# Side-chain changes in a minibinder against a cyclopropane-fatty-acyl-phospholipid synthase

The target was a plant-type cyclopropane-fatty-acyl-phospholipid synthase from Gammaproteobacteria, possibly a single domain of it.

Target sequence: MQDRITLLKKDYRLLEGEYDKVVSIEMIEAVGRSFLPSYVDKCNSLVKPGGRVAIQAITISDQRFDSYSKGVDFIQKYIFPGGFLPSVTYLLGQTTKHSRLVLEDLHDIGLDYAKTLREWLHRFNLAEHELTELGFDDRFKRMWRYYLCYCEGGFLARSISTVHLTFRKSY

Starting binder: MRSDDSTFLRRVLSLARALLDADDPERAQHARTKFRELLREEPDVEVVFIVRDYGGRPSRYDLSATDDGGTRVRVAVVEPAQ

Co-folded model of the target and the binder:
């Protein structure tokens, strides 16, 4: 029997090789605005010409990006720390400038994610006693409920979304 | 064989996310089973997954436990750059 799965724990800048497909999950929001060009360039180097890169990203709408990027976001600062939400246009600007990745598909799953957030809120409420036993006070629990409701509202209103992007690296 | 590659990759993303987000053993096992079945559609393909390390929560990122029998999968659990 072949071992077809390898787990690596390393700085993404140290990843090497050329792959038929690169899949990036939850990294875009975490690398931040200043490092996004380097991350895109790394994804480009890891995929073979003619290969594909698939990215899951949480995005803010293109219409809101400028004001978002200049403001202080309470949810981003206190509940969702370290996040930077690109817009689709901003992210595609980065792939255009820093890679040979050509967009082939965009699939928006934001409304499905809103249903997931509603389910998490339901399970959070059912686990309230268990959370108290783990040391979470009423203030923390109220902030989490507000956060989950706020995010669900944002996805339902189309202010934020989750998208699946698929790129092909040109020859 | 030229079925929609972008549909395949969207399914890969969706199932990988479900596996990473699974909070209980039954959901995790279900996601692993579906993910394994999907990856068998591409037996001669090498895929690297790049996922954030959330400070030692390996059960959320246990893609390494997936036996796909086909596609070679590497899971890089990495921290973002400063």
């Amino acid at each position: 029997m072949q071992d077809r799965i390898t787990l690596l724990k390393k700085d993404y800048r140290l990843l090497e090789g050329e792959y038929d497909k690169v899949v990036s999950i939850e990294m875009i929001e975490a690398v931040g605005r200043s490092f996004l060009p380097s991350y895109v360039d790394k994804c480009n180097s890891l995929v073979k010409p003619g290969g594909r890169v698939a990215i899951q990203a949480i995005t803010i709408s293109d219409q809101r990006f400028d004001s978002y990027s200049k403001g202080v976001d309470f949810i981003q600062k206190y509940i969702f720390p370290g996040g930077f939400l690109p817009s689709v246009t901003y992210l595609l600007g980065q792939t255009t400038k820093h890679s040979r990745l050509v967009l082939e598909d965009l699939h928006d799953i934001g409304l499905d994610y809103a249903k997931t957030l509603r389910e998490w809120l339901h399970r959070f409420n059912l686990a309230e006693h268990e959370l108290t036993e783990l040391g979470f006070d009423d203030r923390f629990k109220r902030m989490w409920r507000y956060y989950l409701c706020y995010c669900e509202g944002g996805f339902l209103a189309r202010s934020i979304s989750t998208v699946h992007l698929t790129f092909r690296k040109s020859y | 064989m030229r079925s929609d590659d972008s549909t395949f990759l969207r399914r890969v993303l969706s199932l990988a996310r479900a596996l990473l987000d699974a909070d209980d053993p039954e959901r995790a096992q279900h996601a692993r089973t579906k993910f394994r079945e999907l990856l068998r559609e591409e037996p001669d393909v090498e895929v690297v997954f790049i996922v954030r390390d959330y400070g030692g929560r390996p059960s959320r990122y246990d893609l390494s436990a997936t036996d796909d029998g086909g596609t070679r999968v590497r899971v890089a659990v990495v921290e973002p750059a400063q």

All structures and all gains or losses in binding were computed, and none was checked by experiment.

Mutant 1 carried the binder changes R17K, V48L and Y54K. In the first helix, R17 had touched target Q56 and Y113. On the first strand, V48 had met target Y19 and V22, and loop residue Y54 had hydrogen-bonded to target E26. The modelled interaction became much stronger, and this mutant became the running best. Both lysines formed salt bridges with target E26, while L48 traded target V22 for L46 and kept its backbone bonds. Charge pairing and a longer hydrophobic reach probably helped, though no change was isolated.

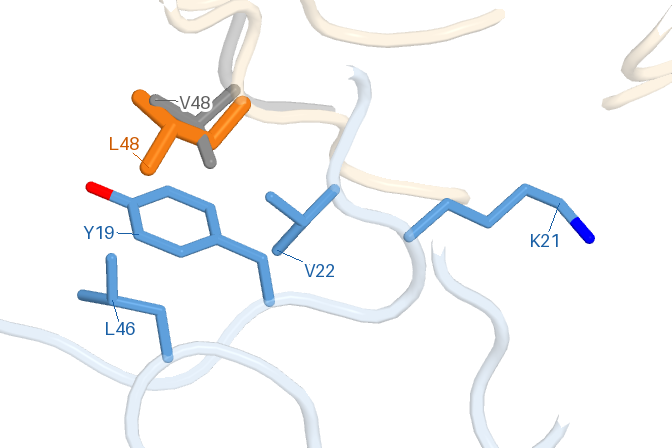
V48L beside target Y19, K21, V22 and L46, with the old side chain gray, the new one orange and target residues blue. Only one of the repeated predictions is pictured each time, with dashes for its possible hydrogen bonds; the text goes by what most predictions agree on, which may be fewer bonds.

Mutant 2 combined F49Y and D62G. F49, on the first strand, had rested against target V23, and loop residue D62 against target I5. It scored far below the running best, and no reliable binding mode emerged. A hydroxyl may suit the nonpolar patch poorly, or glycine may have loosened the loop.

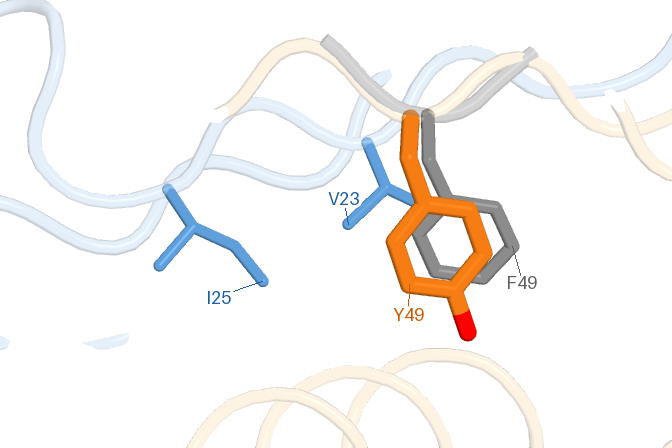
F49Y with target V23 and I25.

Mutant 3 introduced D5T, R52Q and V75F. Helix residue D5 had formed salt bridges with target K21 and R52, and the binder's own R52 with target E26. V75, on the second strand, had touched target I5 and bonded to the backbone of T6. The predicted effect was strongly negative. T5 and Q52 lost those salt bridges, while F75 moved to target L7 and added a backbone bond to L8. Lost charge pairing or the bulkier ring could have been responsible.

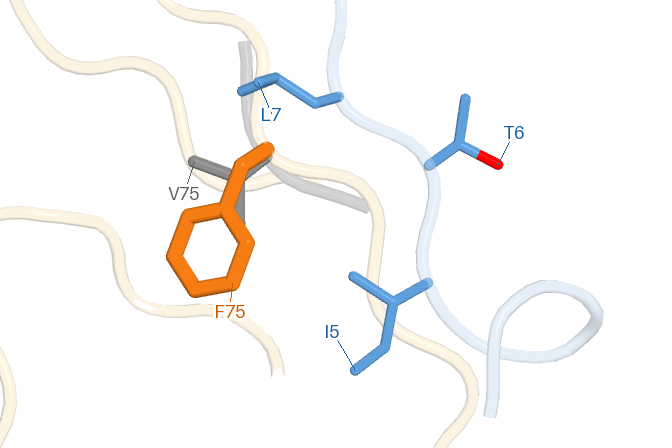
V75F with target I5, T6 and L7.

Mutant 4 paired E46K with V75K. E46, on the first strand, had touched target Y19 and made backbone bonds to D20 and K21, while V75 had lain against target I5. The pair was far inferior by the score, and its placement was uncertain. Added positive charge near the target's basic R4 and hydrophobic I5 may have disfavored strand pairing.

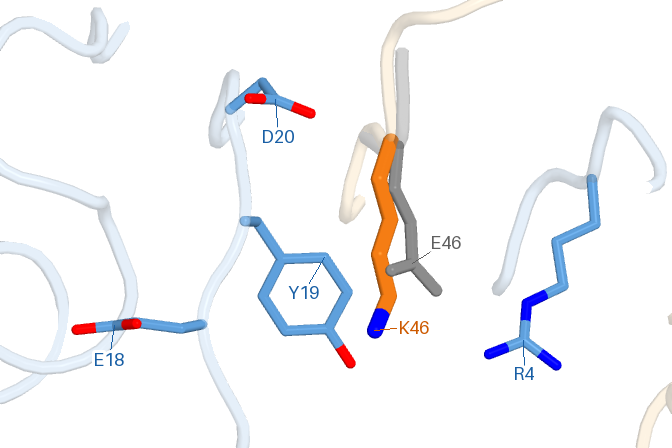
E46K with target R4, E18, Y19 and D20.

Mutant 5 contained S6R and E46R. Helix residue S6 had only grazed target E104, D105 and T166, and E46 had paired with target D20 and K21. The modelled interaction weakened. R6 remained marginal, and R46 added a hydrogen bond to the backbone of target E18. However, the binder shifted, losing the contact of L20 with target I25 and the salt bridge of D23 with target R123. These losses may have outweighed the gains.

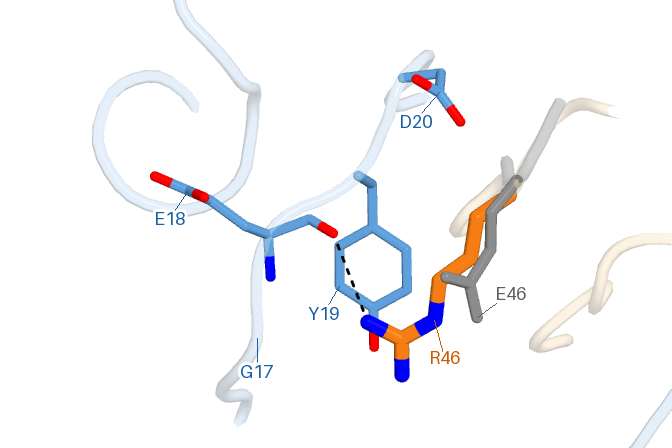
E46R with target G17, E18, Y19 and D20.

Mutant 6 altered the second strand with V75I and V77P. V75 had adjoined target I5, while V77 had touched target L7 and bonded to the backbones of L8 and K10. The predicted effect was sharply negative, with no dependable model of the complex. Proline has no amide hydrogen to donate and may have interrupted the pairing, although V75I could also have contributed.

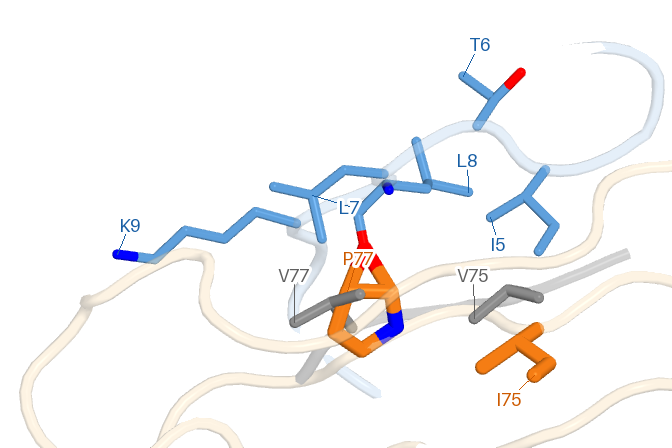
V77P and V75I with target I5, T6, L7, L8 and K9.

Mutant 7 joined E46K to A81L. E46 had lain along target Y19, D20 and K21, whereas A81, near the binder's end, had no lasting contact. It scored below the running best. K46 kept the glutamate's contacts and L81 reached target R4, but the binder moved and L20 left target I25. The similar shift in mutant 5 suggested that a positive residue at 46 disturbed the fit.

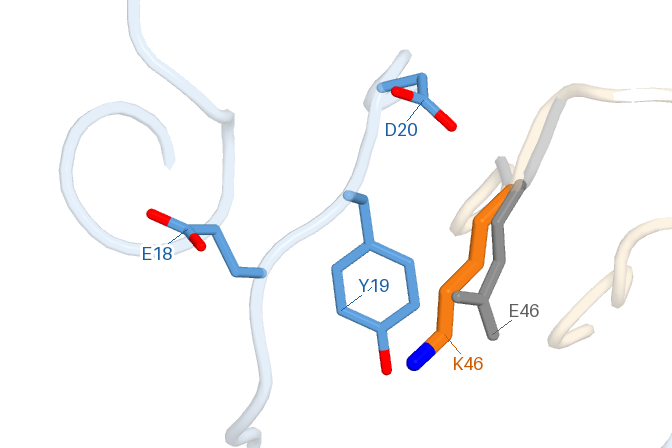
E46K with target E18, Y19 and D20.

Mutant 8 comprised V45Q, G69D and A81V. V45, on the first strand, had touched target D20 and K21, while loop residues G69 and A81 had no stable partners. The result was inferior by the score. V81 reached target Y12 and F35, and D69 brushed target R4. Q45 hydrogen-bonded to target K21, which exchanged its salt bridge with binder D5 for one with E42. That rearrangement may have been costly, but the contacts gave no clear explanation.

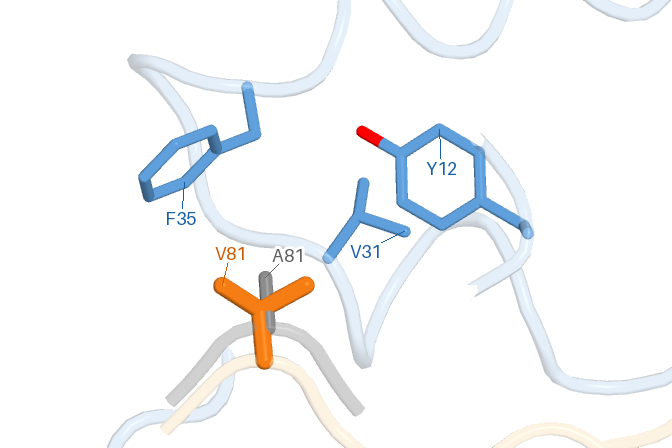
A81V with target Y12, V31 and F35.

Mutant 9 carried D23L, F49Q and L63M. Loop residue D23 had formed a salt bridge with target R123, F49 had covered target V23, and L63 had made no persistent contact. It scored far below the running best and could not be placed with confidence. Removing both a charge pair and a hydrophobic contact was a plausible cause.

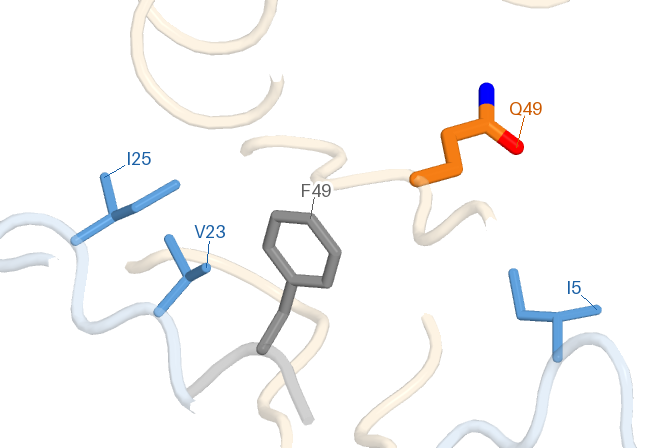
F49Q, laid onto the earlier design's pose, with target I5, V23 and I25.

Mutant 10 combined I50T, K54L and R74S. I50, on the first strand, had sat among target L15, V22, M27 and Y39. K54 had paired with target E26, and R74, on the second strand, had touched target T6 and hydrogen-bonded to Y19. The predicted effect was strongly negative, and the binding mode was unresolved. Threonine probably filled the hydrophobic pocket poorly, and the other changes removed groups that had made polar bonds.

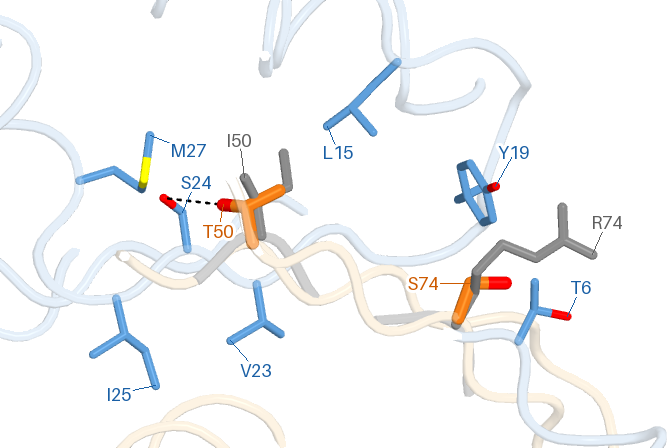
I50T and R74S with target T6, L15, Y19, V23, S24, I25 and M27.

Mutant 11 introduced V47I and A81P. V47, on the first strand, had touched only target K21, and A81 had lacked a regular partner. The modelled interaction grew stronger, making this the new running best. I47 extended to target V23, and P81 settled against target Y12, V31 and F35. Either or both could have helped by burying more nonpolar surface.

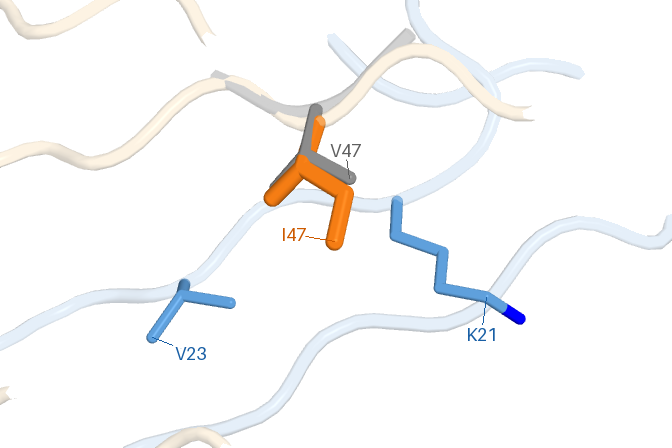
V47I with target K21 and V23.

Mutant 12 contained L13M, I50M and V77P. Helix residue L13 had contacted target V23, I25, A54, Q56 and H164. I50 had filled its pocket, and V77 had touched target L7. The combination was far inferior by the score. M13 lost target V23 and I25, and M50 lost target V22 and M27, though each found one new neighbor. P77 touched target L7 and L8, but binder V75 lost its backbone bond to target T6. Both hydrophobic fit and strand pairing appeared to suffer.

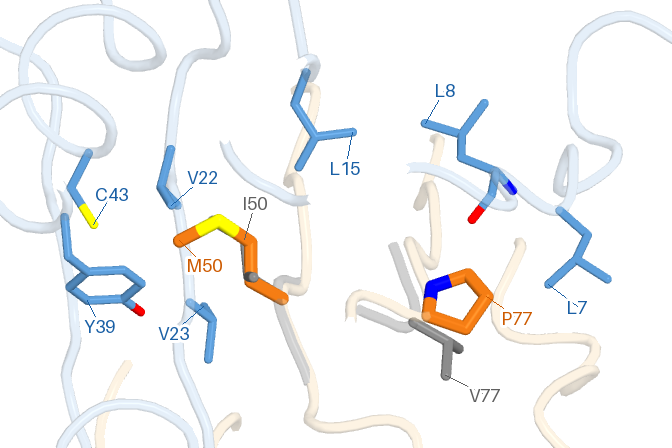
I50M and V77P with target L7, L8, L15, V22, V23, Y39 and C43.

Mutant 13 comprised R27N, R52L and T66R. R27, in the second helix, had lain near the like-charged target R123. Binder R52 had touched target E26 and A30, and loop residue T66 had skimmed target R4. The predicted effect was neutral, and the running best was retained. N27 and R66 made no lasting contacts, while L52 met target M27 and A30. Any relief of repulsion may have been offset by small losses elsewhere.

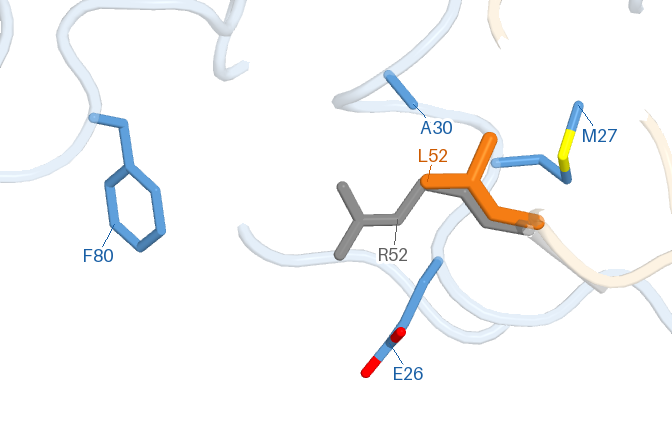
R52L with target E26, M27, A30 and F80.

Mutant 14 carried L48I, A76V and P81A. L48 had touched target Y19 and L46, second-strand A76 target L15, and P81 target Y12, V31 and F35. The modelled interaction became much weaker. The binder shifted, I48 lost target L46 while gaining L15 and V22, and neither V76 nor A81 held a contact. Losing the proline's patch probably contributed, and the two beta-branched residues may have fitted poorly.

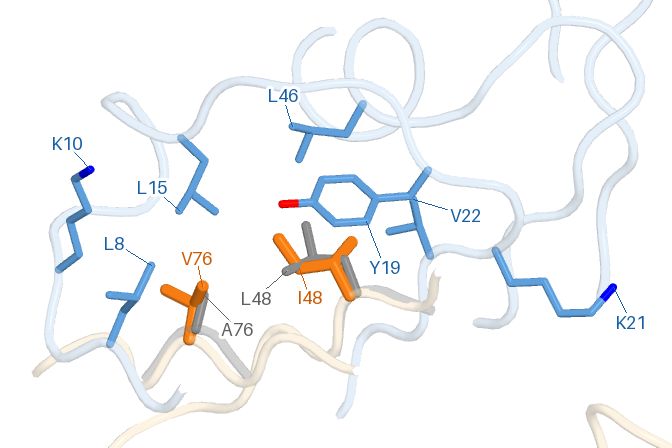
L48I and A76V with target L8, K10, L15, Y19, K21, V22 and L46.

Mutant 15 paired L13M with I50M, leaving V77 intact. L13 had reached target V23 and I25, and I50 target V22 and M27, among other neighbors. It scored below the running best. The methionines again lost those contacts, suggesting that branched side chains fitted better at one or both sites. The drop was smaller than in mutant 12, which pointed to an additional cost from V77P.

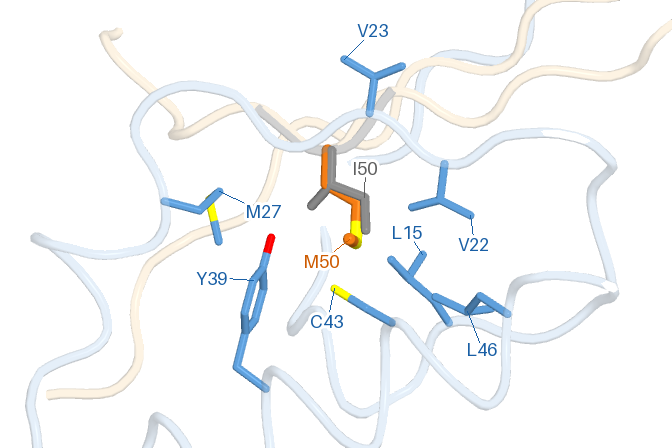
I50M with target L15, V22, V23, M27, Y39, C43 and L46.

Mutant 16 introduced R52Y, Y61I and A76N. Binder R52 had touched target E26 and A30, loop residue Y61 had grazed target L7, and A76 had met target L15. The predicted effect was strongly negative. Y52 gained target M27 and a backbone bond to I25, I61 brushed target I5, and N76 hydrogen-bonded to the backbone of target K10. Meanwhile, binder P80 lost target A30, and P81 lost target Y12 and F35. The larger residues at 52 and 76 may have displaced the binder's tail.

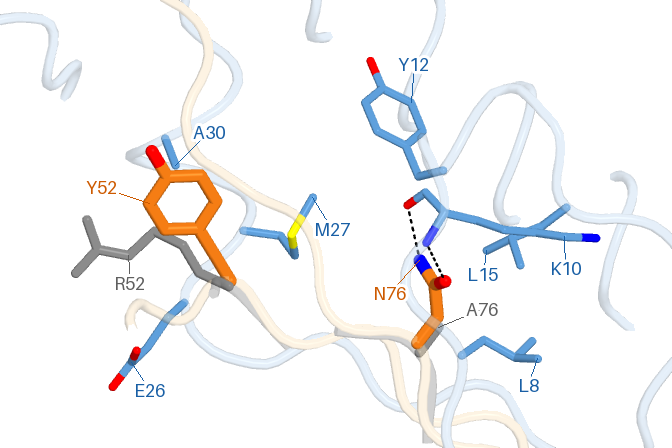
R52Y and A76N with target L8, K10, Y12, L15, E26, M27 and A30.

The best design overall was mutant 11, carrying R17K, V47I, V48L, Y54K and A81P. It scored far above the starting binder, and its interface was predicted with confidence.

Final binder: MRSDDSTFLRRVLSLAKALLDADDPERAQHARTKFRELLREEPDVEILFIVRDKGGRPSRYDLSATDDGGTRVRVAVVEPPQ

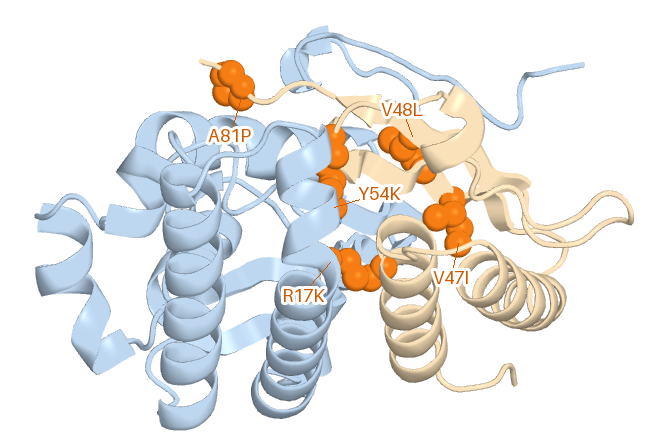
The final complex, with the target pale blue, the binder pale orange and side chains that differ from the start as orange spheres.

For this target, the predictions favored a binder whose first strand paired with the backbone of target D20 to I25 and whose second ran along target T6 and L7. The preferred side chains there were hydrophobic: isoleucine at binder positions 47 and 50, leucine at 48, phenylalanine at 49, valine at 75 and 77, and a small alanine at 76. Binder L13 covered target V23 and I25, and P81 met target Y12, V31 and F35. Around this core, the models favored lysines at 17 and 54 facing target E26, and aspartates at 5 and 23 facing target K21, R52 and R123.

Because changes always came in groups, most individual preferences remained inferences. The predictions argued against polar residues at binder positions 49 and 50, positive charge at 46, methionines at 13 and 50 together, larger side chains at 75 or 76, and proline at 77.